Designing a minibinder for a Planctomycetota zinc-finger protein

The binder covers a mixed surface of strands, helix and loops on its target, a transcription factor zinc-finger domain-containing protein from a Planctomycetota bacterium.

Target sequence: MAKPFLIYVKQCPVCGDGLCRVRVCHDLQRGRLTGCILCDECETVWTDPTLKQKFLRGKVEGTPCCPDCGQSLWEPNSHWADIPEVCLLGWYDSVQIVRKENRDQIV

Starting binder, 94 residues: QLTEIEKVIIISAFEEYLEEQGINAEDASEEEVEEIMRDFIDYALSGAGGDSEEGEYIRSVFKRQKAEGRSEEEILAELAALYHKMLKILRAAQ

Predicted complex (target, then binder):
Amino acid sequence: MAKPFLIYVKQCPVCGDGLCRVRVCHDLQRGRLTGCILCDECETVWTDPTLKQKFLRGKVEGTPCCPDCGQSLWEPNSHWADIPEVCLLGWYDSVQIVRKENRDQIV
Amino acid sequence: QLTEIEKVIIISAFEEYLEEQGINAEDASEEEVEEIMRDFIDYALSGAGGDSEEGEYIRSVFKRQKAEGRSEEEILAELAALYHKMLKILRAAQ
């Protein structure tokens, strides 16, 4: 069981209020993992941790969407990433990983 | 080769196994973790984990890997490599 961690890039440059966190989608049929960055307040979606490439169809009717399958990022097959998923995505050097009991130390 | 999703599901089940055994992987050496992971693979293949959907899924993955000619050692090495990397990241977390 993975320990509770907050995994994020930085404070959201769009809204200033949220954290740009790693969101994942599991494609169980293909055995694939899709990652993206999602602000936990304004729900802006980017394709990778550089935050340079917004996903152009990142919201449909107010719902943030998966870059791979187009389904809502609030569907059961999507969740905030855990450490093994960050490892598999190759993004561990691009994110901050903080134990949730220490989250008041986030700048 | 294990798929990305198979690795995630198996590692999650391994962490549940550690919890059931009362083992804290952060306190164990890499060799100790690998020994326990081998025990976990044997446990899953034996069917001792029961008939849950997750247990059956994991057994089917291991059986497929062995049917494709992979040894238990090759399967272990792949899972252990990911888990050791996870532990390094976990220890560096604030």

The binder's first helix begins against the target strand running from Gly31 to Leu33. Its fourth helix lies across target Ile83, Pro84, Cys87, Leu88 and Tyr92, and reaches Phe5 and Ile97. All structures and effects of sequence changes described here are computed predictions, not measurements. Each mutant carries substitutions in the best binder so far, the incumbent, and is compared with it.

1. Changing glutamate 16 to alanine, leucine 82 to serine, methionine 86 to arginine and glutamine 94 to phenylalanine is predicted to be strongly deleterious. The mutant cannot be placed reliably on the target. In the incumbent, Leu82 rests on target Leu88 and Met86 on target Ile83 and Pro84, so polar replacements plausibly spoil a hydrophobic patch.

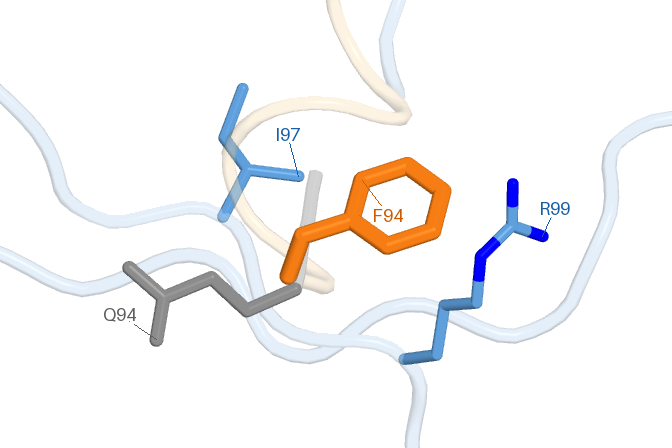
Glutamine 94 to phenylalanine, overlaid on the incumbent's pose, with the old side chain gray, the new one orange and target Ile97 and Arg99 blue. Each close-up shows one of several predicted models, with close polar atoms joined by dashes; the text follows the consensus of the predictions, so the two can differ.

2. With isoleucine 5 to phenylalanine, leucine 82 to tyrosine, methionine 86 to asparagine and leucine 90 to isoleucine, the mutant comes out far behind in the prediction. No dependable binding mode emerges. Binder Ile5 normally nestles among target His26, Gly31, Arg32 and Leu33, where a ring may not fit, but the fourth-helix changes could matter as much.

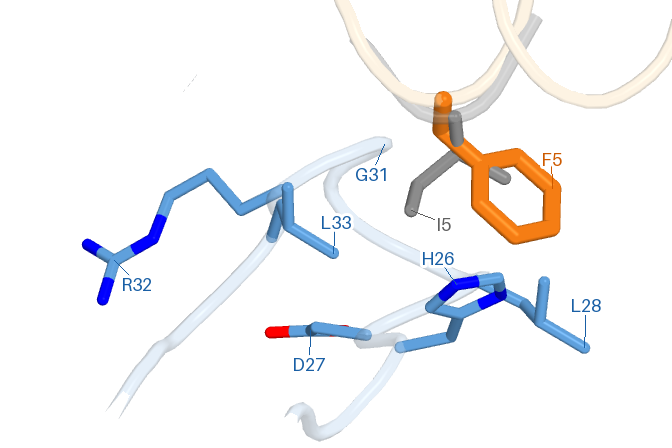
Isoleucine 5 to phenylalanine, overlaid on the incumbent's pose beside target His26 and Gly31 to Leu33.

3. Glutamine 1 to histidine, threonine 3 to asparagine, glutamate 15 to tryptophan and lysine 85 to proline are together predicted to be neutral. Asn3 touches target Gly31 as threonine does, while His1 and Trp15 find no lasting partner. Pro85 gives up lysine's packing on target Cys87 and Tyr92, which therefore seems dispensable here. The starting design remains the incumbent.

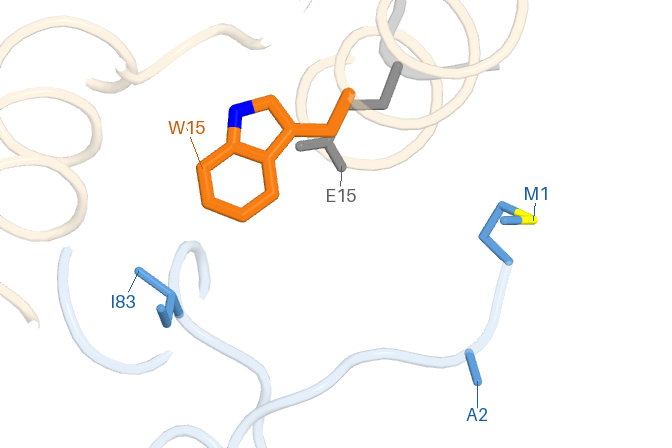
Glutamate 15 to tryptophan, with target Met1, Ala2 and Ile83.

4. The predicted effect of glutamate 26 to leucine with leucine 90 to phenylalanine is negative. Leu26 cannot keep glutamate's salt bridge to target Arg99. Phe90 still meets target Phe5 and adds Ile83, but backbone hydrogen bonds from binder residue 90 to target Arg99 and from binder Gln94 to target Ile97 disappear. Either substitution could be responsible.

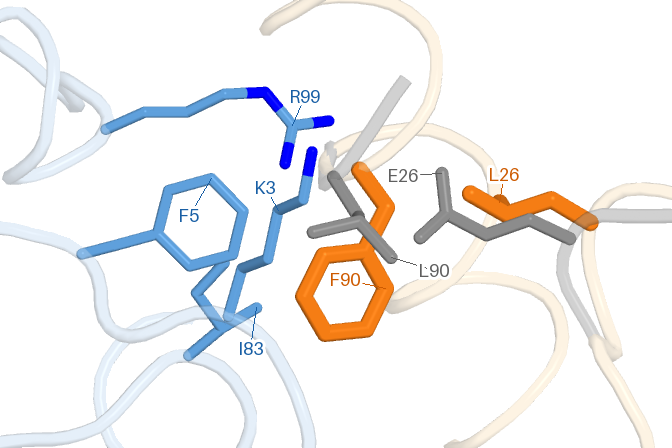
Leucine 90 to phenylalanine and glutamate 26 to leucine, with target Phe5, Ile83 and Arg99.

5. On changing isoleucine 5 to alanine, glutamate 15 to arginine, glutamate 16 to aspartate and lysine 85 to alanine, the modelled interaction gets much weaker. The binder's position becomes uncertain. Both glutamates only graze the target, and position 85 tolerates proline in mutant 3, so the likeliest cause is losing isoleucine's bulk against target His26 and Leu33.

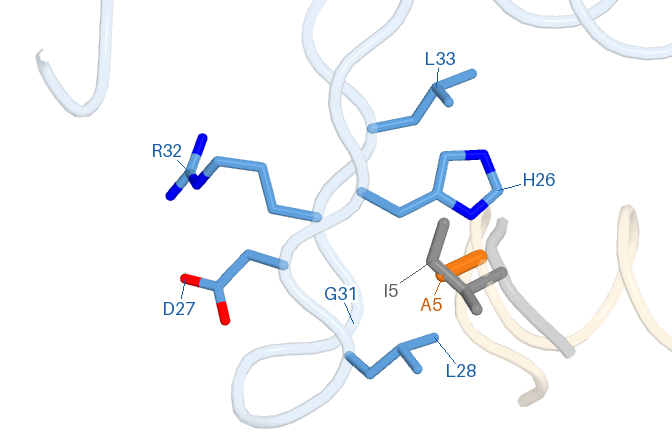
Isoleucine 5 to alanine, with target His26, Leu28 and Gly31 to Leu33.

6. Valine 8 to threonine, glutamate 26 to glutamine, lysine 85 to glutamate and isoleucine 89 to leucine have a large negative predicted effect. Without a trustworthy complex, only the old contacts offer clues: Val8 lies on target Glu85, Glu26 pairs with target Arg99, and Ile89 fits against target Ile83 and Tyr92. Modest changes in polarity and shape may add up.

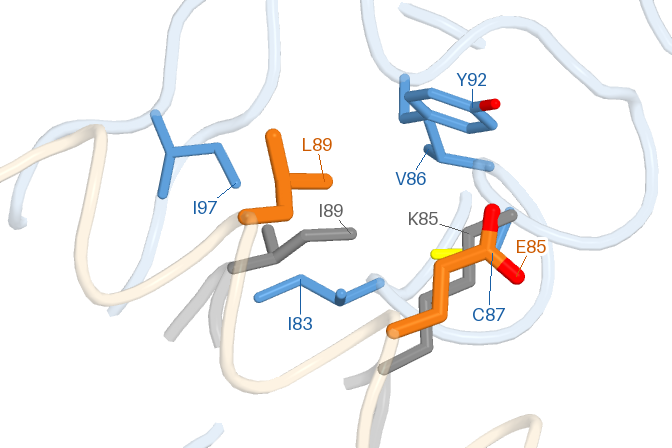
Isoleucine 89 to leucine and lysine 85 to glutamate, with target Ile83, Cys87 and Tyr92.

7. A mutant combining threonine 3 to tryptophan, glutamate 15 to isoleucine, glutamate 16 to glutamine and leucine 90 to valine falls far behind in the prediction. It finds no convincing orientation. Tryptophan may crowd target Gly31, and valine may fall short of target Phe5, but their effects cannot be separated.

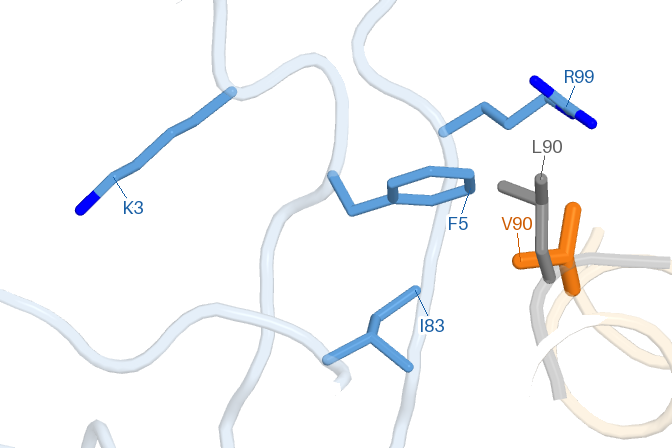
Leucine 90 to valine, with target Phe5, Ile83 and Arg99.

8. Threonine 3 to asparagine with alanine 93 to isoleucine is predicted to be beneficial, and this mutant becomes the incumbent. Asn3 stays on target Gly31, and Ile93 keeps alanine's partners, target Phe5 and Ile97. The larger side chain probably fills this hydrophobic site better, although neither substitution is tested alone. The gain comes despite losses elsewhere, including binder Lys85's contact with target Tyr92.

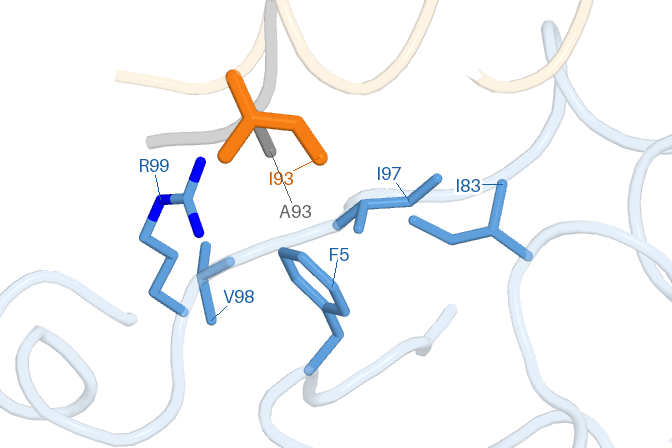
Alanine 93 to isoleucine, with target Phe5, Ile83 and Ile97.

9. Glycine 50 to alanine and alanine 92 to arginine leave the prediction essentially unchanged, and neither is kept. Position 50 has no stable target contact before or after. Arg92 forms a salt bridge with target Asp93 where alanine has no partner, but exposed charge pairs often gain little because water competes for them.

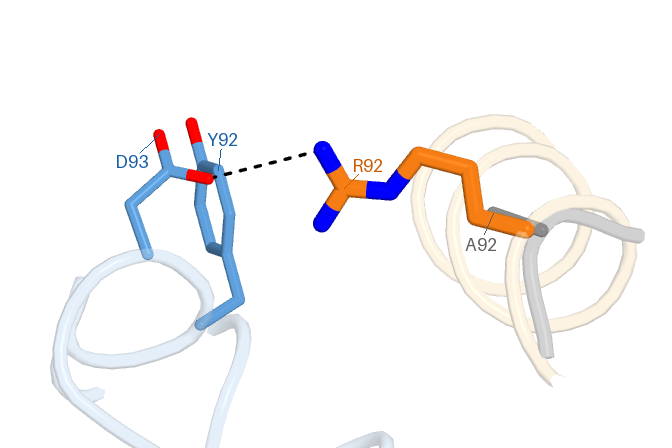
Alanine 92 to arginine, with target Tyr92 and Asp93.

10. Asparagine 3 to methionine, glutamate 4 to leucine, serine 12 to tryptophan and methionine 86 to tyrosine are predicted to be highly deleterious together. The complex is left ill-defined. Leucine cannot reproduce Glu4's side-chain hydrogen bond to the backbone of target Leu33, and rigid tyrosine may fit target Ile83 and Pro84 less well than flexible methionine.

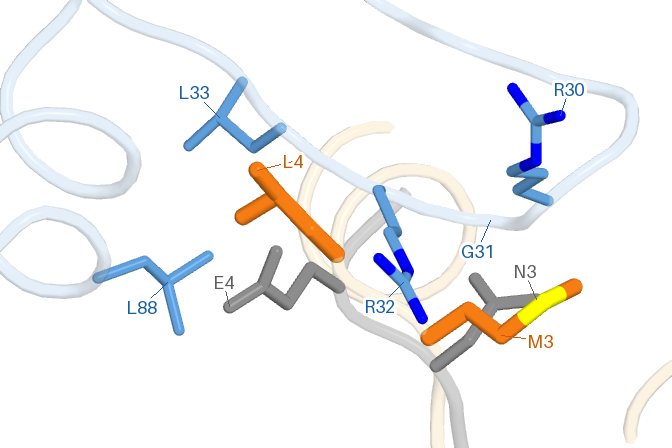
Glutamate 4 to leucine and asparagine 3 to methionine, overlaid on the incumbent's pose beside target Arg30 to Leu33.

11. After glutamate 4 to tryptophan, valine 8 to phenylalanine, isoleucine 89 to tyrosine and leucine 90 to tryptophan, the modelled interaction gets far weaker. No reliable arrangement is found. The original side chains already lie against the target, at Leu33, Glu85, Tyr92 and Phe5 respectively, so large aromatic rings probably overfill the interface.

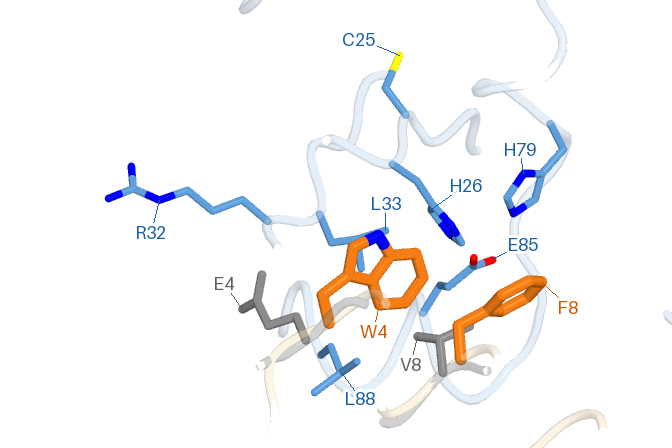
Glutamate 4 to tryptophan and valine 8 to phenylalanine, overlaid on the incumbent's pose beside target His26, Leu33 and Glu85.

12. Lysine 7 to glutamine with leucine 90 to tryptophan comes out behind in the prediction. Gln7 makes fuller contact with target Leu88, and Trp90 retains leucine's partners, target Phe5 and Ile83, so the contacts do not explain the decline. Together with mutant 4, it hints that position 90 disfavors aromatic rings.

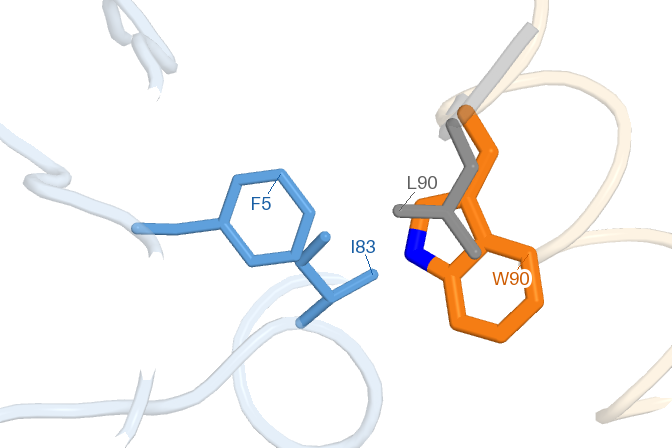
Leucine 90 to tryptophan, with target Phe5 and Ile83.

13. With methionine 37 to leucine, lysine 85 to valine, isoleucine 89 to valine and alanine 92 to arginine, the modelled interaction gets stronger, and all four pass into the new incumbent. Val85 adds target Tyr92, while Val89 trades target Ile83 for Cys87, so both valines now sit on Cys87 and Tyr92. Arg92 pairs with target Asp93 and hydrogen-bonds to the backbone of target Tyr92. Because Leu37 makes no lasting target contact and Arg92 brings no gain in mutant 9, the valines' compact hydrophobic packing is a plausible, though unproven, explanation.

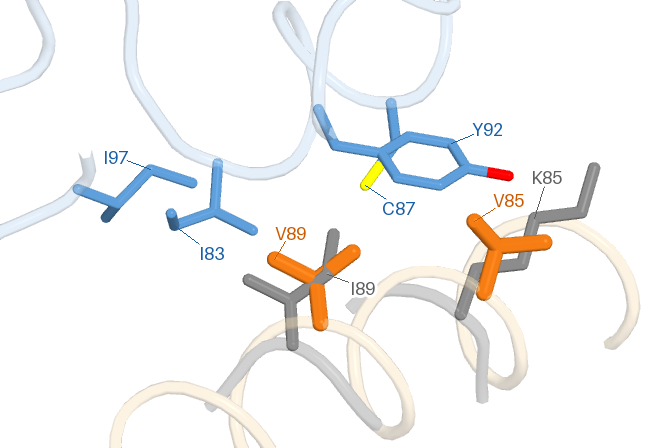
Isoleucine 89 to valine and lysine 85 to valine, with target Ile83, Cys87 and Tyr92.

14. The predicted effect of asparagine 3 to tyrosine, glutamate 4 to glutamine, isoleucine 5 to valine and valine 89 to methionine is strongly negative. Tyr3 and Gln4 preserve the existing contacts. Val5 gains a backbone hydrogen bond to target Gly31 but no longer reaches target Leu28 or Leu33, while Met89 extends to target Ile83 and Ile97. Underfilling at position 5 or crowding at 3 or 89 could account for the loss.

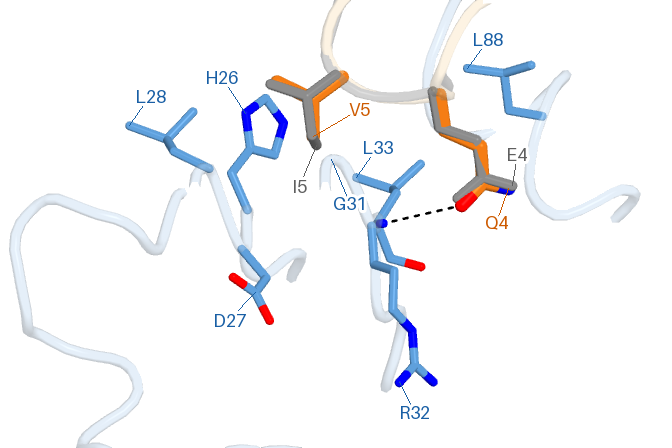
Isoleucine 5 to valine and glutamate 4 to glutamine, with target His26, Leu28, Gly31 and Leu33.

15. Glutamate 4 to glutamine, glutamate 16 to lysine, glutamate 19 to aspartate and leucine 90 to valine come out level in the prediction, and the incumbent stands. Gln4 keeps the hydrogen bonds to target Gly31 and Leu33, suggesting that charge is unnecessary here. Lys16 has no steady partner, Asp19 picks up target Met1, and Val90 shifts from target Phe5 to Ile83. Gln4 and Val90 thus seem unlikely to be the main faults in mutants 14 and 7, respectively.

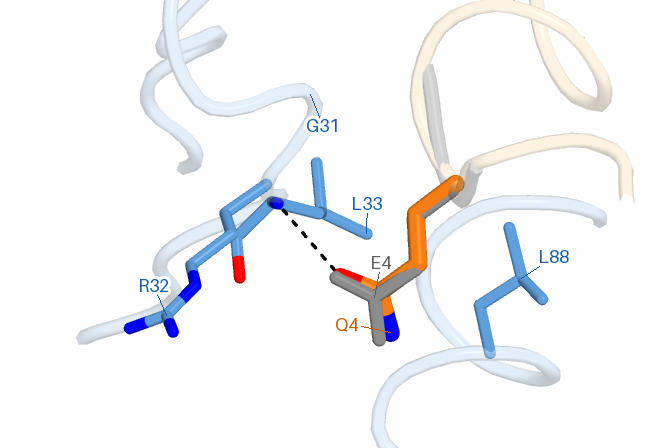
Glutamate 4 to glutamine, with target Gly31, Arg32, Leu33 and Leu88.

16. Isoleucine 11 to alanine with alanine 44 to asparagine is predicted to be neutral and is not retained. Ala11 still touches target Pro84, position 44 stays out of the interface, and binder Val89 gains contact with target Ile83. Bulk at position 11 appears to matter little.

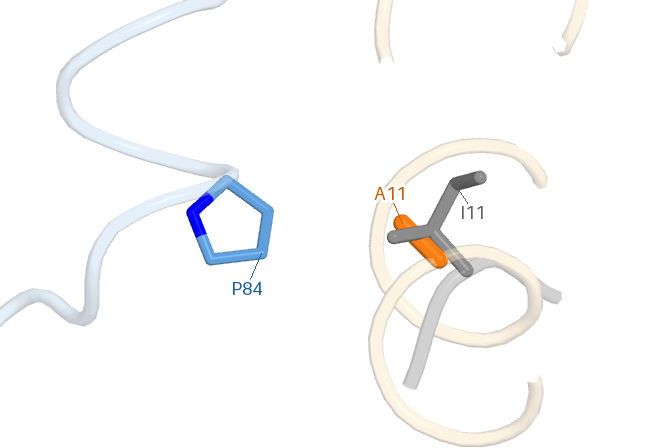
Isoleucine 11 to alanine, with target Pro84.

The best design overall is mutant 13, which comes out far ahead of the starting binder and has a confidently predicted interface. It carries Asn3 and Ile93 from mutant 8, plus Leu37, Val85, Val89 and Arg92.

Final sequence: QLNEIEKVIIISAFEEYLEEQGINAEDASEEEVEEILRDFIDYALSGAGGDSEEGEYIRSVFKRQKAEGRSEEEILAELAALYHVMLKVLRRIQ

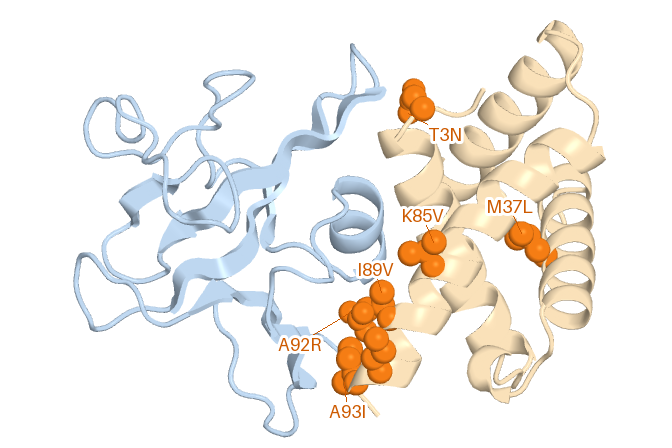
The final complex, with the target pale blue, the binder pale orange and side chains that differ from the start as orange spheres.

The predictions favor a binder anchored through both its first and fourth helices. On the first, position 4 suits glutamate or glutamine, hydrogen-bonded to the target backbone at Gly31 and Leu33. Position 5 suits isoleucine, spanning target His26, Leu28 and Leu33; every mutant that alters it fares much worse, though always with other substitutions present. Binder Val8 extends this packing to target Glu85.

On the fourth helix, the predictions favor nonaromatic hydrophobic side chains: Leu82 on target Leu88, Met86 on target Ile83, Pro84 and Cys87, valines at 85 and 89 on target Cys87 and Tyr92, Leu90 on target Phe5, and Ile93 on target Phe5 and Ile97. Binder Arg92 can add a salt bridge to target Asp93, though its own contribution is uncertain. Judging from substitutions made in combination, the changes to avoid are shrinking position 5, placing polar residues at 82 and 86, and putting aromatic rings into already packed positions, particularly 90.